# An antibody Fv against 50S ribosomal protein L11 methyltransferase

Let's begin with the surface that the antibody covered. The target was a sequence from a 50S ribosomal protein L11 methyltransferase of the Terrabacteria group, possibly a single domain. It presented a helix, several strands and their neighbouring loops, with aromatic and aliphatic side chains scattered among many acidic ones.

The target sequence: MTRYYALVLVPEDVPEDEACDAAFDLLSPFILTDSGQPEDAKFDYLLDPEDISVIGEDEGDRNVWRAGDIADKLGQLQVEAIVTPDGRWHEVEPGQMWDDEAWVAKGGEILLRQPGCLALRHVLHT

The starting Fv: VH: QVQLQESGPGLVKPSQTLSLTCSFSGFSRSTRRIIIGWIRQPSGKGLEWLAHINGEDIEWYNPSLKSRLTISKDTSKNQVSLKITSVTAADTAVYFCARLNTARLALDSWGQGTLVTVSS VL: DIQMTQSTSSLSASVGDRVTITCRASQSIDGELNWYQQKPGKAVKLLIYWASSLESGVPSRFSGSGSGTDYTLTISSLQQEDFATYFCQQISRGKMTFGQGTKLEIK

Every structure and every shift in binding here came from computation, and none was checked by experiment. I'll mark the antibody's residues HC or LC, for heavy or light chain, so any unmarked residue belongs to the target. Numbering runs sequentially along each chain and follows no antibody scheme. At each step, a script made a swap in the working design, meaning the best one up to that point.

## The HC loops over Tyr45 and Phe24

The first step was HC T102A, in CDR3, and compared with the starting Fv it showed no change in predicted affinity. The threonine had rested against Tyr45, on a target strand, whereas alanine only grazed Leu46 and Leu47. Elsewhere, LC Lys95 gained a salt bridge to Asp34. The threonine's packing was apparently dispensable or compensated for, and the swap was not kept.

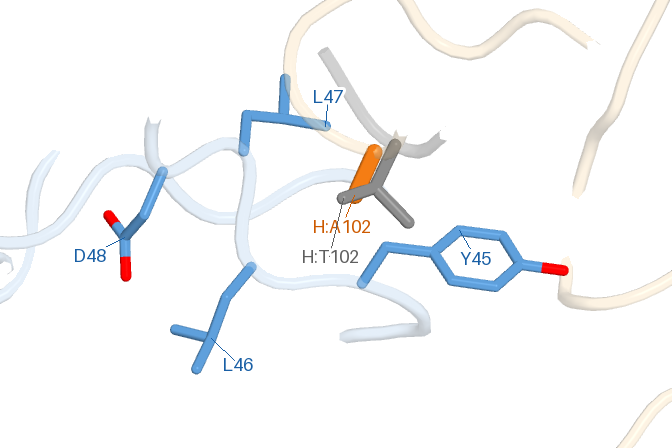
HC T102A beside Tyr45, Leu46, Leu47 and Asp48, with the old side chain in gray, the new one in orange and the target's residues in blue. Dashes in these pictures mark polar contacts in a single prediction; the text counts only contacts that most of the models share.

Carrying HC N54I, in CDR2, the binder was greatly improved in modelled binding. Asparagine had hardly reached Phe24 on the target helix, but isoleucine packed against it. HC Arg33 also gained contact with Cys20 and a salt bridge to Asp21, although HC Glu56 left Phe24 and some hydrogen bonds were lost. A branched hydrocarbon probably suited that aromatic ring much better than a polar amide did. This became the working design.

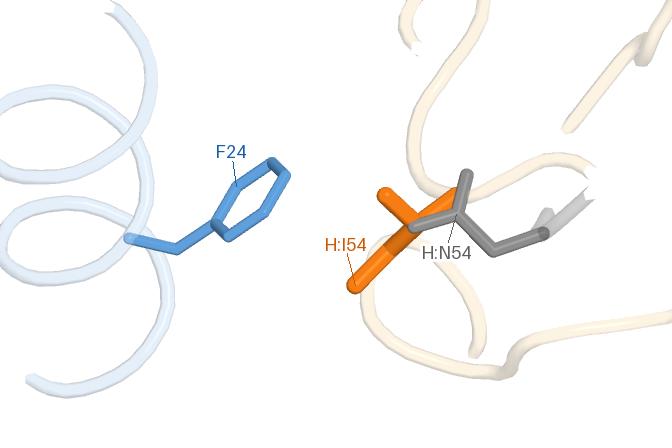
HC N54I beside target Phe24.

Given HC L105H, back in CDR3, the model expected diminished binding. Leucine had lain against both Tyr45 and His125, and histidine kept only Tyr45. That tyrosine also lost its hydrogen bond from HC His52 and its contact with HC Ile35. New contacts, including LC Trp50 against Met1 and Leu47, did not make up the difference. A polar ring seemed a poor substitute for leucine between these strand residues, so leucine stayed.

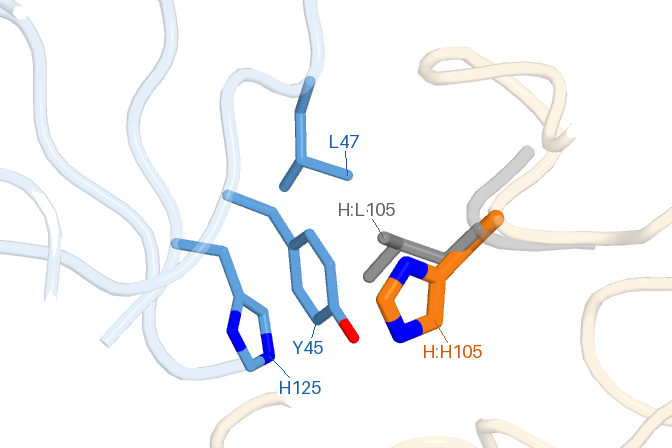
HC L105H with target Tyr45, Leu47 and His125.

## LC CDR3 beside Asp44

Next came LC R93N, and against the working design the prediction was weaker binding. Arginine had leaned on Leu32 while its backbone hydrogen-bonded to Asp44. Asparagine merely brushed both. The arginine had no salt bridge to lose, so its length may have mattered more than its charge: the long stem offers a nonpolar surface that asparagine lacks. The swap was dropped.

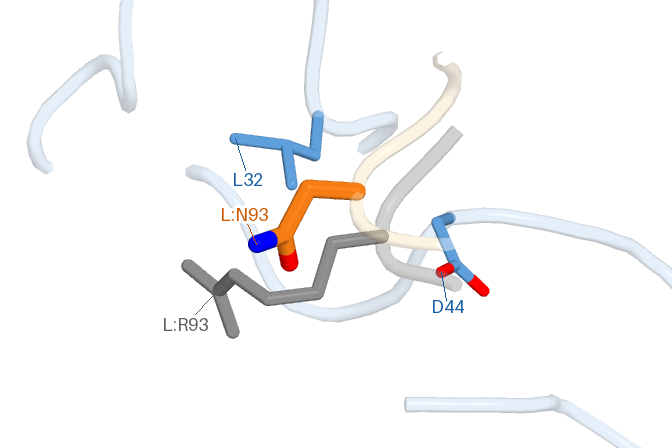
LC R93N with target Leu32 and Asp44.

One position along, the binder carrying LC G94Y showed a loss of predicted affinity. Glycine had only skimmed Asp44 and Tyr45, while the new tyrosine packed against Tyr45 and made a backbone hydrogen bond to it. But the HC His52 hydrogen bond and HC Ile35 contact with Tyr45 disappeared, and HC Asp108 came close to the like-charged Glu50. The added bulk plausibly won local contacts by disturbing the wider fit. Glycine was retained.

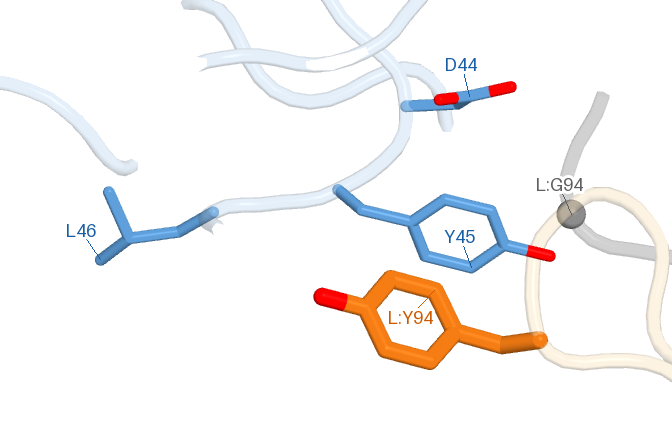
LC G94Y with target Asp44, Tyr45 and Leu46.

## HC CDR2 along the loop from Ile31 to Ser35

With HC D57Y, the binder was essentially unchanged in computed binding. Aspartate had used its backbone to hydrogen-bond to Ser35, and tyrosine found no lasting contact. Its neighbours traded interactions, with HC Trp60 gaining Leu32 and Asp34 as HC Ile58 lost Phe24 and Ser28. Neither side chain at this position appeared to contribute much, and the working design stood.

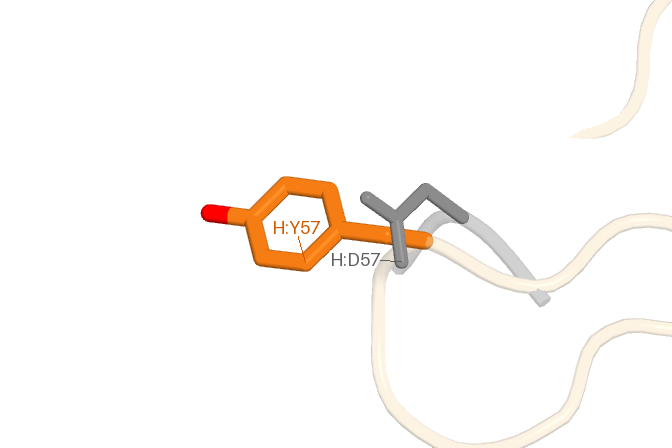
HC D57Y, with no target residue near enough to be drawn.

For HC W60N, the model expected improved binding. Tryptophan had covered Ile31, Thr33 and Tyr45 and hydrogen-bonded to the backbone of Leu32. Asparagine gave up that packing but bonded to the backbones of both Leu32 and Asp34, while HC Ile54 picked up Ile31 and Tyr45. My reading is that a small amide matched the loop's exposed backbone, and the isoleucine took over some of the nonpolar work. The swap joined HC N54I in the working design.

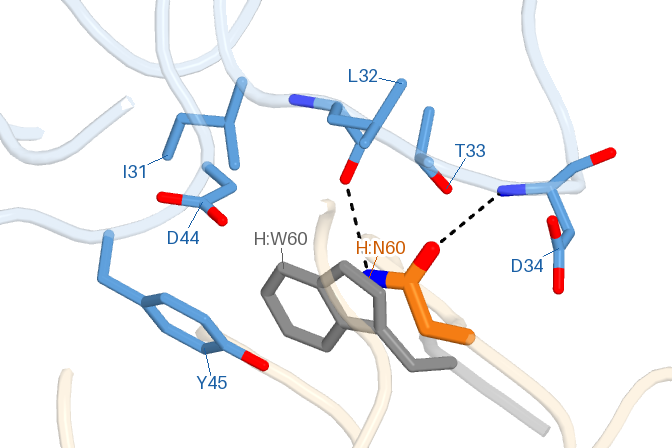
HC W60N among target Ile31, Leu32, Thr33, Asp34, Asp44 and Tyr45.

## Around His125, Glu50 and Asp44

LC E32D, in CDR1, was predicted to be equivalent to this new working design. Like glutamate, the shorter aspartate packed against His125 and hydrogen-bonded to it, and it added a salt bridge to Arg3. Meanwhile, HC Arg29 lost its hold on Glu50, and HC Asp108 approached that same acid. These changes may have cancelled out, and the swap was not adopted.

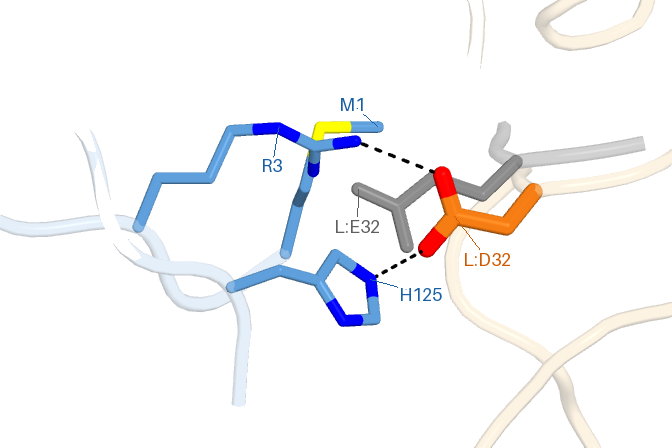
LC E32D with target Met1, Arg3 and His125.

At the same position, the binder carrying LC E32H showed no real change in predicted affinity. Histidine preserved both the hydrogen bond and the packing with His125, and it also touched Thr2. That suggested a negative charge was unnecessary here. Glutamate remained in the working design.

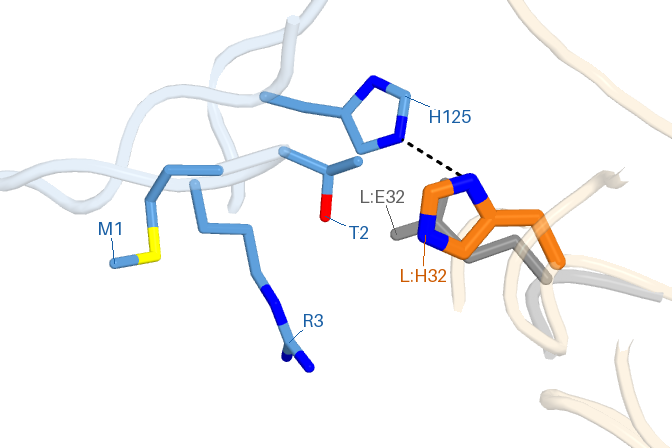
LC E32H with target Met1, Thr2, Arg3 and His125.

Carrying LC E32V, the binder was about level with the working design in modelled binding. Valine still sat against His125, but its side chain could not form glutamate's hydrogen bond. That bond was perhaps worth little, as often happens where water can replace a partner, though new HC contacts with Asp21 could have masked a cost. Valine was not carried forward.

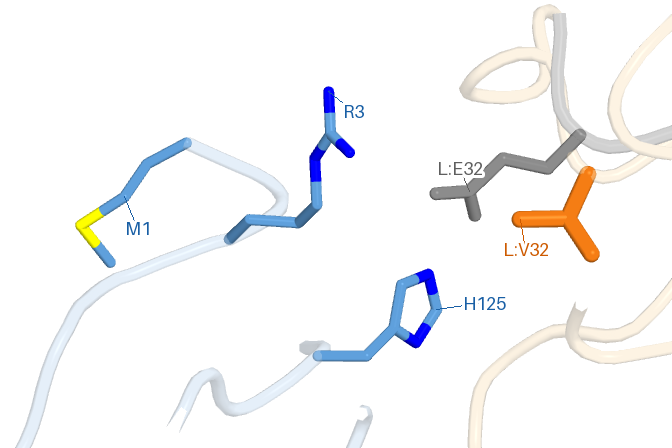
LC E32V with target Met1, Arg3 and His125.

Given HC R29N, in the other chain's CDR1, the model expected unaltered binding. Arginine had lain along Glu50 and Asp51, hydrogen-bonding to the backbone of the first and forming a salt bridge with the second. Asparagine instead hydrogen-bonded to Asp48 and Glu50, and HC Arg33 gained a salt bridge to Glu50. This acidic loop seemed to accept either polar arrangement, and arginine stayed.

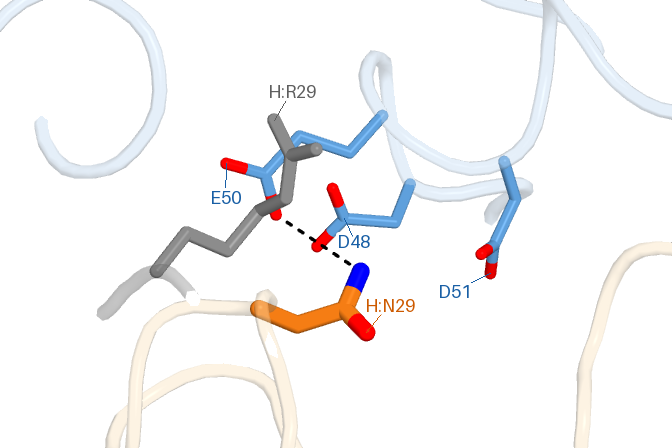
HC R29N near target Asp48, Glu50 and Asp51, with the old binder laid onto the new pose.

Then came LC E32Y, and its computed binding matched that of the working design. Tyrosine lost glutamate's hydrogen bond but spread across Arg3, Leu47 and His125, while LC Trp50 lost contact with Leu47. The ring may have partly replaced packing that was already there. Every residue tried at this position touched His125, and none stood out, so glutamate was left in place.

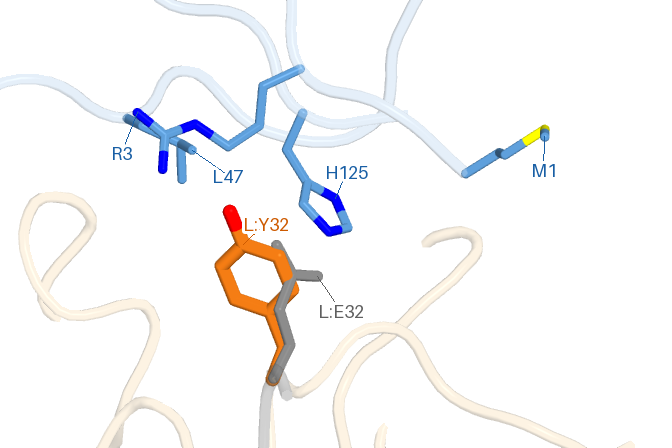
LC E32Y with target Met1, Arg3, Leu47 and His125.

Compared with the working design, the binder carrying HC R29K showed much the same predicted affinity. Lysine kept the positive charge but made only glancing contact with Glu50 and Asp51, without arginine's salt bridge or hydrogen bond. Taken with the asparagine result, this suggested that those interactions added little overall. The swap was set aside.

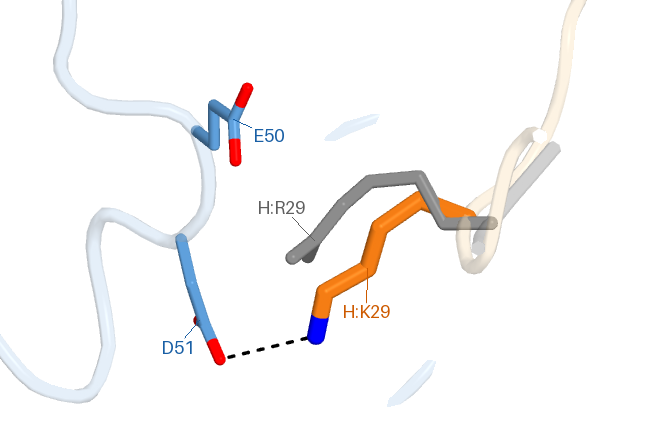
HC R29K with target Glu50 and Asp51.

With LC G94V, in CDR3, the binder was severely impaired in predicted binding. In this working design, the glycine's backbone hydrogen-bonded to Asp44. Valine lost that bond and pressed against Leu32 and Thr33, while HC His52 lost its packing with Tyr45 and HC Ile54 lost Ile31. Both replacements for this glycine had thus unsettled HC contacts with Tyr45. The loop probably needed glycine's small size or its backbone freedom, and glycine stayed.

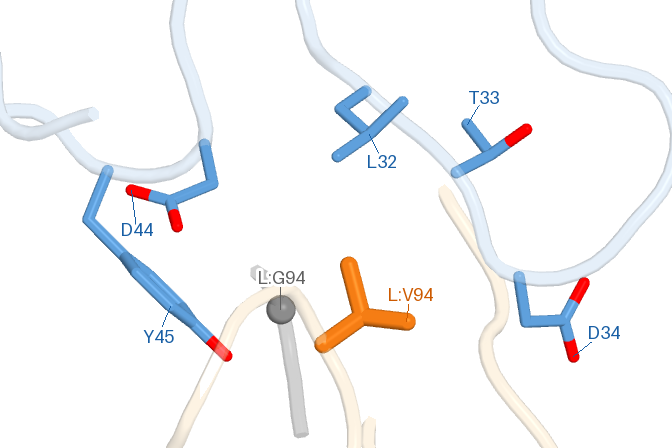
LC G94V among target Leu32, Thr33, Asp34, Asp44 and Tyr45.

## The interface as a whole

The best design overall carried HC N54I and HC W60N. It was predicted to bind far better than the starting Fv, and its interface was modelled with confidence.

Its sequence: VH: QVQLQESGPGLVKPSQTLSLTCSFSGFSRSTRRIIIGWIRQPSGKGLEWLAHIIGEDIENYNPSLKSRLTISKDTSKNQVSLKITSVTAADTAVYFCARLNTARLALDSWGQGTLVTVSS VL: DIQMTQSTSSLSASVGDRVTITCRASQSIDGELNWYQQKPGKAVKLLIYWASSLESGVPSRFSGSGSGTDYTLTISSLQQEDFATYFCQQISRGKMTFGQGTKLEIK

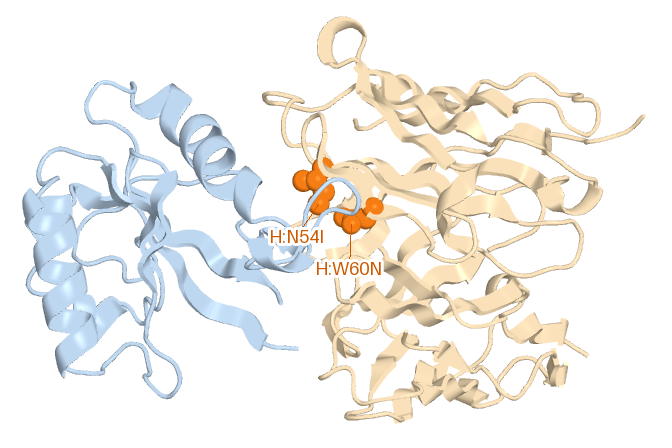
The whole final complex, with the target in pale blue, the binder in pale orange and the side chains from HC N54I and HC W60N as orange spheres.

So what did this target want? The predictions favored two kinds of chemistry within HC CDR2: a branched nonpolar side chain at HC position 54, against Phe24, and a small hydrogen-bonding one at HC position 60, against the backbone of Leu32 and Asp34. They also favored keeping leucine at HC position 105, the long arginine at LC position 93 and glycine at LC position 94.

In the final model, Tyr45 was surrounded by HC His52, HC Ile54, HC Leu100, HC Leu105 and LC Ile91. Basic residues paired with the target's acids, including HC Arg32 and HC Arg33 at the helix and HC Lys66 and LC Lys95 at Asp34, although no swap tested those pairs directly. HC positions 29, 57 and 102 and LC position 32 tolerated what was tried without any predicted gain.

The predictions argued against histidine at HC position 105, a short amide at LC position 93 and, above all, added bulk at LC position 94, where new local contacts came with a disturbed fit around Tyr45.